A loop phenylalanine, accompanied by a tyrosine and a proline from a helix, marked the binding site on ORF131, a structural protein of Bicaudavirus. The rest of the site was largely helical and included several arginines.

Target sequence: MAKYEPKKGDYAGGAVKILDMFENGQLGYPEVTLKLAGEEANARRAGDERTKEAIHAIVKMISDAMKPYRNKGSGFQSQPIPGEVIAQVTSNPEYQQAKAFLASPATQVRNIEREEVLSKGAKKLAQAMAS

Starting design, a 66-residue minibinder: MKKLTKKQKEFAKKLKEIAKKYENDSDISNEALEYAKKNGLLDSIDDFDFAKEALKSVFDEKDENA

Predicted structure:
């Protein structure tokens, strides 16, 4: 049984949407972490190692920046990510490069090309059956 | 030997149910997040670390079984 199938939806685009919310202060730390974990898992299952690693690197950058704040008491889940964490992460060239990769048309073109290969295979099969 | 709280054990069981509902892993993580918020799994860093690892374990199982 094949371990990988192309997935519906744009996990790279999904990650970018999550990062836009993070940058705008719309997500708490647990929220951004768990939402990105889902898109990372989608990329891993699709065999898209570059996208998986880009998402993973961003999660790590956020986690590292959050370390001084992780031991706060009650209300941890409801606290916004500190503005200085957002600034630290978004000013990091590695973050900027990873987000640009996730948002790039080349990443979407690769996903579209994989969809086209699958559609072409189904079309070839249908043509063979019609003869 | 790790000892899971009752809350953590129930979260792990709930995650397996959620994983059966959805093919898309971001849908799994979104519903898991909402359950964890409602059930106090994000109240402390220890619970949050458990939730992260439990979710990763579910994704790893799906990879092995897919």
């Amino acid at each position: 049984m094949a371990k990988y199938e192309p997935k519906k939806g744009d996990y790279a685009g999904g990650a970018v949407k999550i990062l836009d919310m993070f940058e705008n202060g719309q997500l708490g730390y647990p929220e951004v972490t768990l939402k990105l974990a889902g898109e990372e898992a989608n990329a891993r299952r699709a065999g898209d190692e570059r996208t998986k690693e880009a998402i993973h690197a961003i999660v790590k950058m956020i986690s590292d920046a959050m370390k001084p704040y992780r031991n706060k008491g009650s209300g941890f889940q409801s606290q916004p990510i500190p503005g200085e964490v957002i600034a630290q992460v978004t000013s990091n060239p590695e973050y900027q490069q990873a987000k640009a990769f996730l948002a790039s048309p080349a990443t979407q073109v690769r996903n579209i090309e994989r969809e086209e290969v699958l559609s072409k295979g189904a079309k070839k099969l249908a043509q063979a059956m019609a003869s | 030997m790790k000892k899971l709280t009752k809350k953590q054990k129930e979260f792990a069981k709930k995650l397996k149910e959620i994983a059966k509902k959805y093919e898309n892993d971001s849908d799994i993580s979104n519903e898991a997040l909402e359950y964890a918020k409602k059930n106090g799994l994000l109240d402390s860093i220890d619970d949050f670390d458990f939730a992260k690892e439990a979710l990763k374990s579910v994704f790893d199982e799906k990879d092995e079984n897919a």

The binder met the target mainly through its second and third helices. All structures were computed, and each outcome reflected how a predictive model rated the variant's interface, with nothing measured. Each trial made its replacements in the incumbent, the best binder design up to that point.

## Trial 1

F48->K replaced a ring in the third helix that lay against target Y29, P30, T33, L34 and F76. The variant scored far below the starting design. It could not be placed reliably on the target, probably because a charged amine was a poor substitute for a ring in this mostly nonpolar patch.

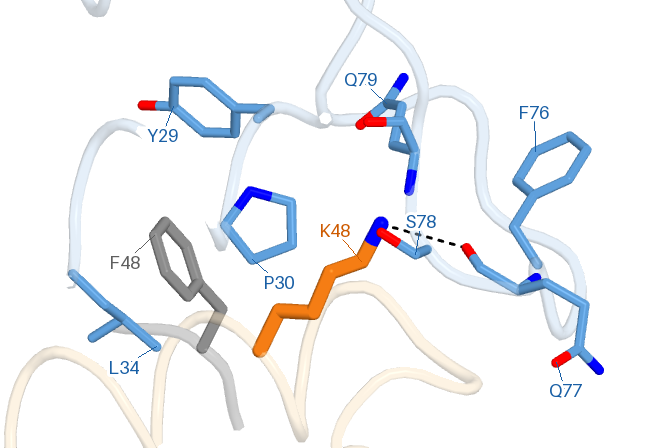
F48->K near target Y29, P30, L34 and F76, with the old side chain gray, the new one orange and target residues blue. The close-ups each come from a single predicted structure, whose polar contacts are dashed; some don't hold up in repeat predictions, and the text doesn't count them.

## Trial 2

E23->D + F59->P changed a loop residue with no steady contact and a third-helix ring resting on target G38 and A41. The result was a far poorer predicted binder, with no dependable binding geometry. Proline, which lacks a backbone NH, may have disrupted the helix, although its effect was not isolated.

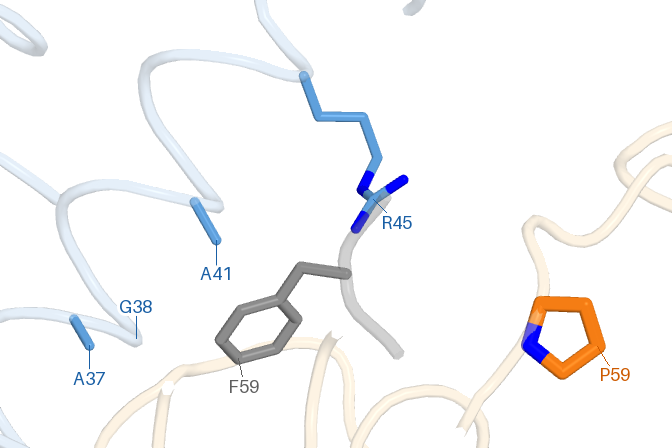
F59->P, overlaid on the earlier pose, near target A37, G38 and A41.

## Trial 3

S29->H replaced a second-helix serine that hydrogen-bonded to the backbone of target L34. Predicted binding fell sharply, and the binder's placement became uncertain. A position so close to the target's main chain probably had room for a hydroxyl but not an imidazole ring.

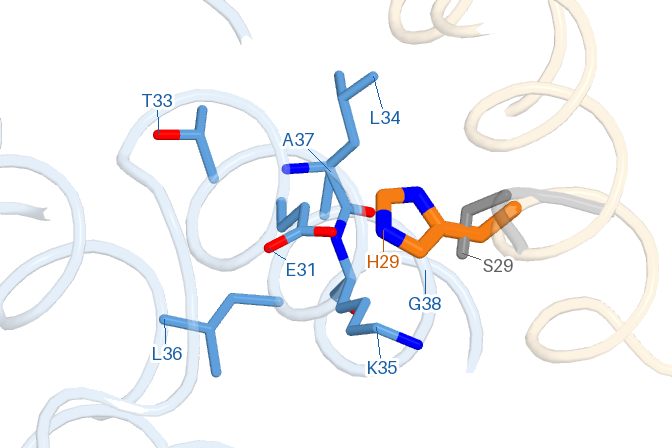
S29->H, overlaid on the earlier pose, beside target L34, K35 and G38.

## Trial 4

A36->S + F48->Y added hydroxyls to an alanine without steady contact and to the ring facing the target's Y29 and F76 patch. This variant scored below the incumbent. Binder Y48 kept most of the packing and hydrogen-bonded to target T33, while binder K52 lost its contact with that threonine. The new bond may not have repaid the cost of burying a polar group, though S36 could also have contributed.

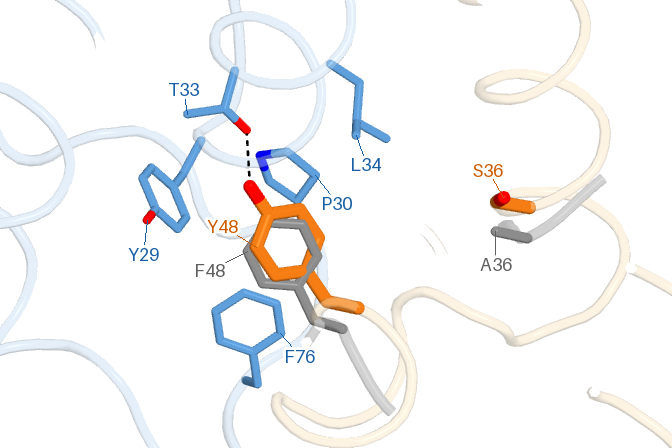
A36->S + F48->Y, shown with target Y29, P30, T33, L34 and F76.

## Trial 5

In S26->K + L42->I + D43->Y + D63->R, the serine had touched target E39 and the leucine target P30. Binder D43 had grazed target F76 and Q77, and binder D63 had formed salt bridges with target R44 and R45. The combination scored far below the incumbent and gave no trustworthy pose. Repulsion between the new arginine and the target's pair was one plausible cause among the four changes.

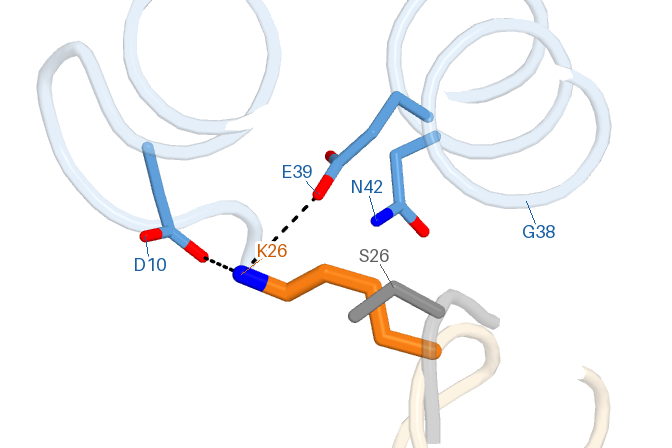
S26->K with target D10, G38, E39 and N42.

## Trial 6

I45->W enlarged a third-helix side chain that leaned on target R70 and F76. The variant was a better predicted binder and became the incumbent. Binder W45 kept both partners and also reached target Y29 and M66, while binder K52 no longer sat near the like charge of target R70. The broad indole probably covered this end of the site more fully than isoleucine had.

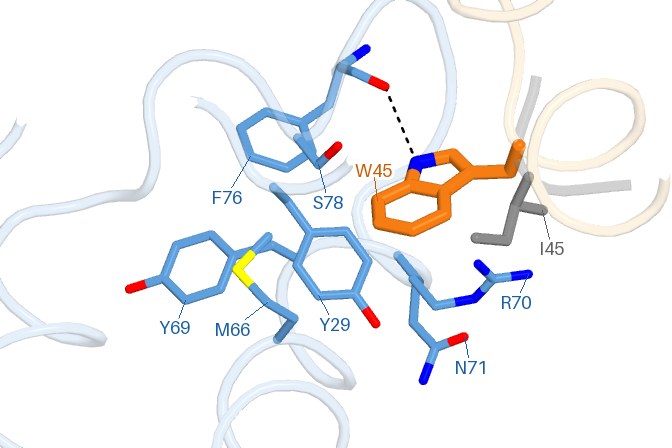
I45->W among target Y29, M66, R70 and F76.

## Trial 7

Next came N24->S + S26->A + S57->A + D63->F. Binder N24 had hydrogen-bonded to target N42, S26 had touched target E39, S57 had no steady partner, and D63 had paired with target R44 and R45. The set scored above the incumbent, and all four replacements were carried forward.

Binder S24 and A26 kept the old contacts, A57 made none, and F63 lay against both arginines. New hydrogen bonds joined binder E23 to target R45 and binder S29 to the backbone of target G38, and binder L33 reached target P30. Aromatic rings can stack with arginine, which may have offset the lost salt bridges, but no single replacement could be credited.

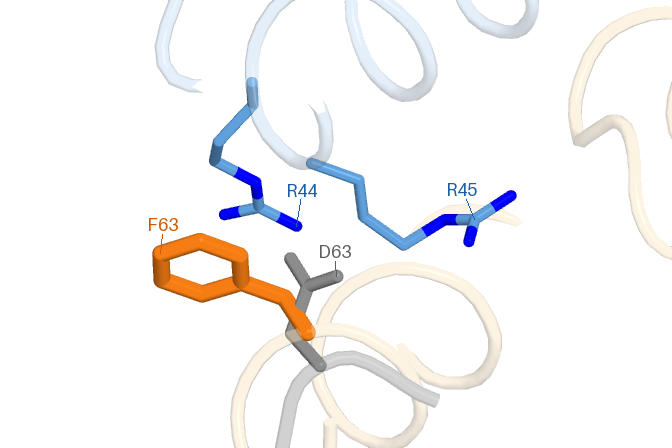
D63->F beside target R44 and R45.

## Trial 8

S29->Q + D43->Y + W45->D + F48->S altered the serine bonded to the backbone of target L34 and G38, an aspartate brushing target S74 and Q77, and both rings contacting target Y29 and F76. Predicted binding dropped far below the incumbent's, and no credible complex emerged. Removing both rings probably stripped away much of the nonpolar interface, and glutamine may have crowded the serine's place.

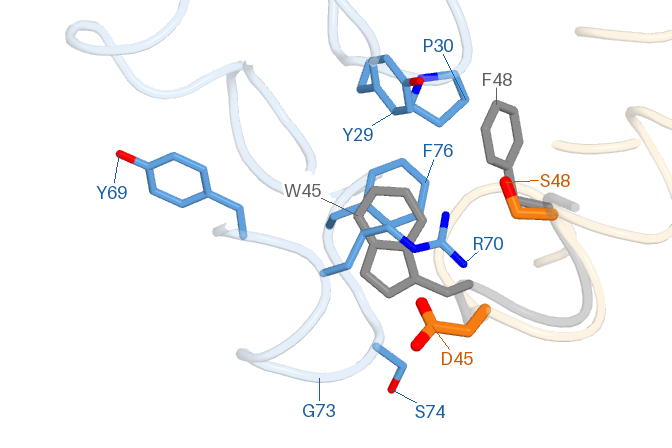
W45->D + F48->S, overlaid on the earlier pose, near target Y29, P30, R70 and F76.

## Trial 9

F48->Q + L55->M exchanged the ring in the nonpolar patch and a leucine resting on target L34. This was a poorer predicted binder. Binder Q48 retained only target P30, M55 scarcely reached target L34, and binder L33 and K52 lost packing too. Two flexible side chains, one of them polar, apparently fitted this surface less snugly.

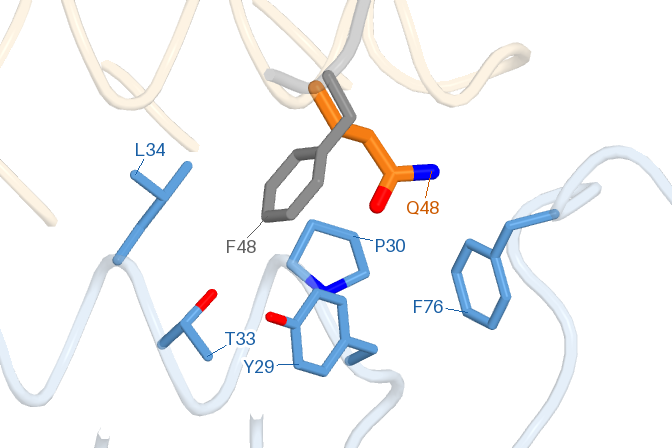
F48->Q with target Y29, P30, T33, L34 and F76.

## Trial 10

L42->G + D49->Q replaced a loop leucine touching target P30 and Q77 and an aspartate salt-bridged to target R70. The pair scored far below the incumbent, leaving the binding mode unresolved. Glycine offered no side chain for packing and glutamine no charge for the arginine, so either loss could have been responsible.

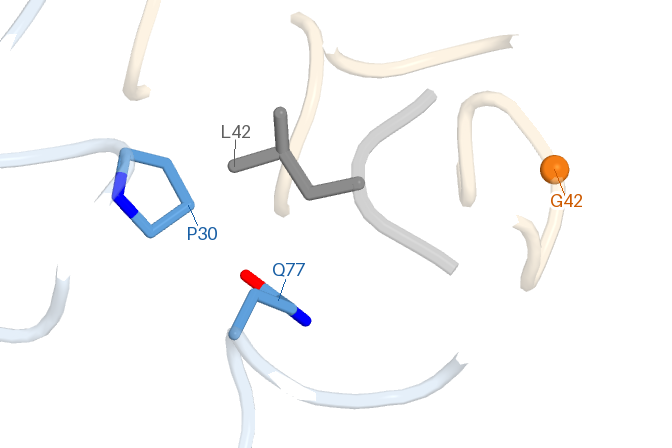
L42->G, overlaid on the earlier pose, near target P30 and Q77.

## Trial 11

D25->G + K37->A changed two charged residues of the second helix. The aspartate had touched target G38 and A41, made a backbone hydrogen bond with target N42 and paired with target R45, while the lysine had paired with target E31. The variant scored below the incumbent. Binder G25 kept only the backbone bond and A37 had no steady partner, although binder F63 gained target A41. Losing two salt bridges was the likely cost, and glycine may also have loosened the helix.

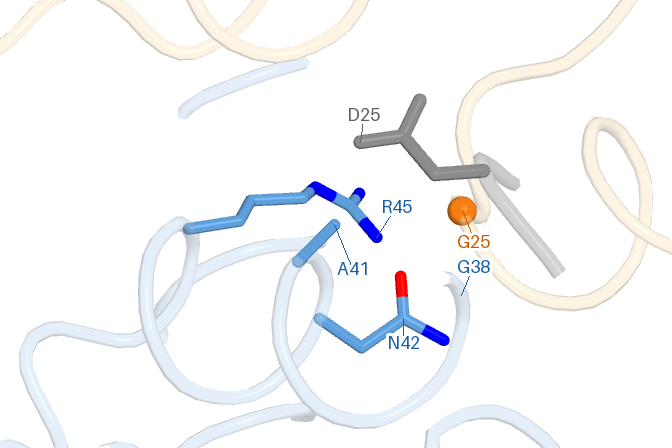
D25->G with target G38, A41, N42 and R45.

## Trial 12

K62->R + A66->Q replaced a lysine near the like charge of target R45 and the terminal alanine, which had no steady contact. The result was a better predicted binder and took over as incumbent. Both new side chains packed against target R45, and binder Q66 hydrogen-bonded to its backbone. These additions seemingly outweighed the remaining repulsion and the loss of binder L33's contact with target P30 and binder F59's backbone bond with target R44. The two contributions were not separated.

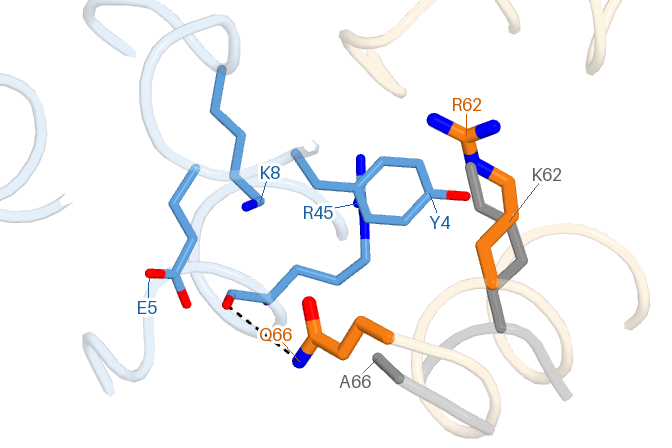
K62->R + A66->Q near target Y4, E5, K8 and R45.

## Trial 13

E23->D + N30->H + F48->L + K52->N changed, in order, residues hydrogen-bonded to target R45 and K35, the ring in the nonpolar patch, and a lysine lying on target T33. Predicted binding was poorer than the incumbent's. Binder D23 kept its backbone bond and added a salt bridge to target K7, and L48 touched the same residues as the ring had, but binder H30 and N52 made only glancing contact. Those weakened contacts, or leucine's smaller surface, may have explained the decline.

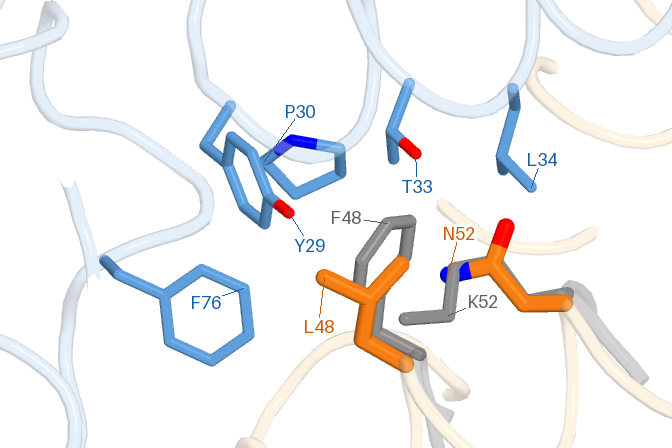
F48->L + K52->N with target Y29, P30, T33, L34 and F76.

## Trial 14

F59->Q replaced the ring lying across target A37, G38 and A41. The variant scored about level with the incumbent and was not adopted. Binder Q59 still touched target A41 and hydrogen-bonded to the backbone of target A37, while binder S29 lost its bond to target G38. The ring therefore seemed dispensable, suggesting that its removal alone had not caused the drop in trial 2.

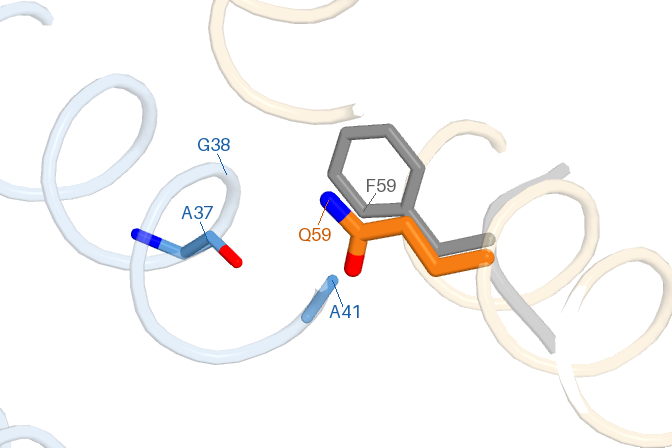
F59->Q beside target A37, G38 and A41.

## Trial 15

D49->P + Q66->M exchanged the aspartate paired with target R70 and the glutamine bonded to the backbone of target R45. This made a far poorer predicted binder. Binder P49 had no steady contact, and binder M66 lay against target R45 without the hydrogen bond. Proline probably did most of the harm, removing a salt bridge and perhaps distorting the helix beside binder F48, but it was not tested alone.

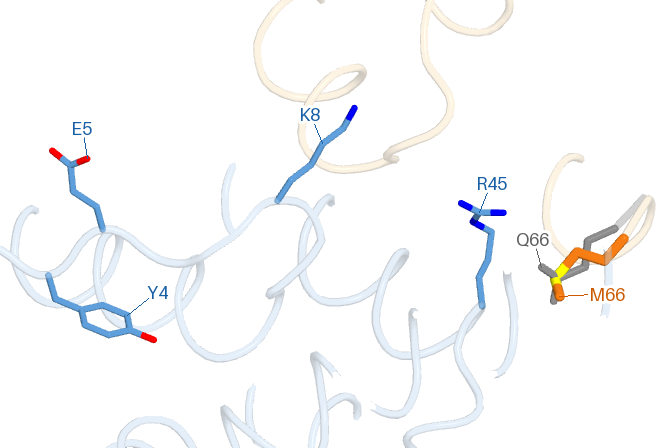
Q66->M near target Y4, E5, K8 and R45.

## Trial 16

S29->T + K37->R + L42->A + F48->D altered the serine bonded to the target's backbone, the lysine paired with target E31, the leucine on target P30 and the ring in the nonpolar patch. The variant scored far below the incumbent and could not be positioned with confidence. A carboxylate in that patch was the likeliest cause, in keeping with the effect of lysine there, though the other replacements may have added to it.

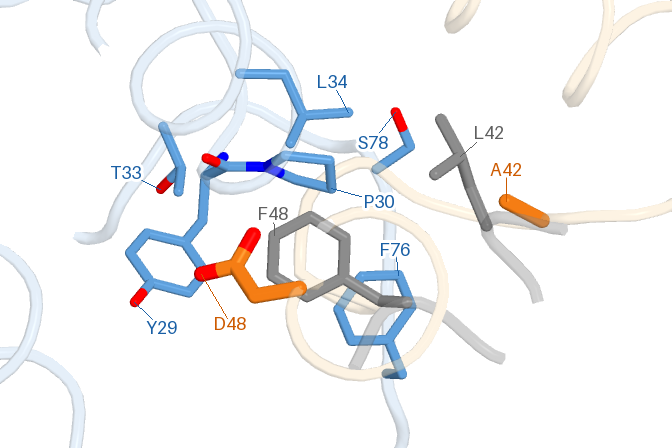
L42->A + F48->D, overlaid on the earlier pose, near target Y29, P30, L34 and F76.

## The final design

The incumbent from trial 12 was the best overall, a far better predicted binder than the start, with a confidently modelled interface. It carried N24->S + S26->A + I45->W + S57->A + K62->R + D63->F + A66->Q.

Final sequence: MKKLTKKQKEFAKKLKEIAKKYESDADISNEALEYAKKNGLLDSWDDFDFAKEALKAVFDERFENQ

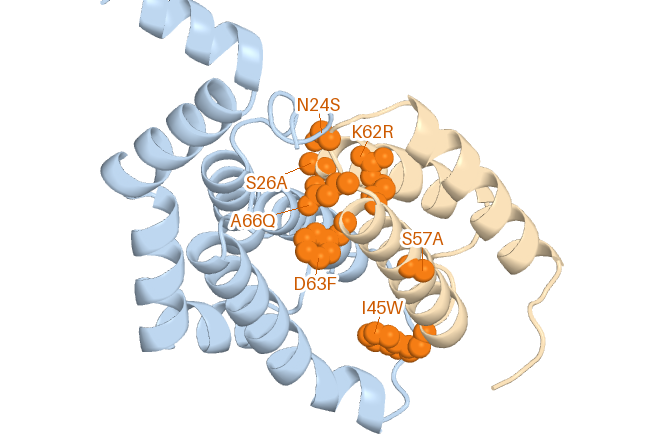
The final complex, with the target pale blue, the binder pale orange and side chains that differ from the start as orange spheres.

The predictions favored two aromatic binder residues, W45 and F48, against the target's Y29 and F76 patch. Tryptophan at 45 was the only gain traced to a single replacement. Every variant that gave up F48 scored lower, although only lysine was tried alone. Binder position 29 appeared to need a small hydrogen-bonding side chain, with serine reaching the backbone of target L34 and G38.

Around target R44 and R45, the favored designs combined salt bridges from binder D25 and D60 with packing from binder R62, F63 and Q66. Grouped replacements also supported keeping binder D49 opposite target R70, K37 opposite target E31 and L42 on target P30. Binder position 59 accepted either phenylalanine or glutamine. The predictions argued against charged or polar side chains at binder position 48, bulk at 29 and, less directly, proline in the third helix or glycine in place of a contacting side chain.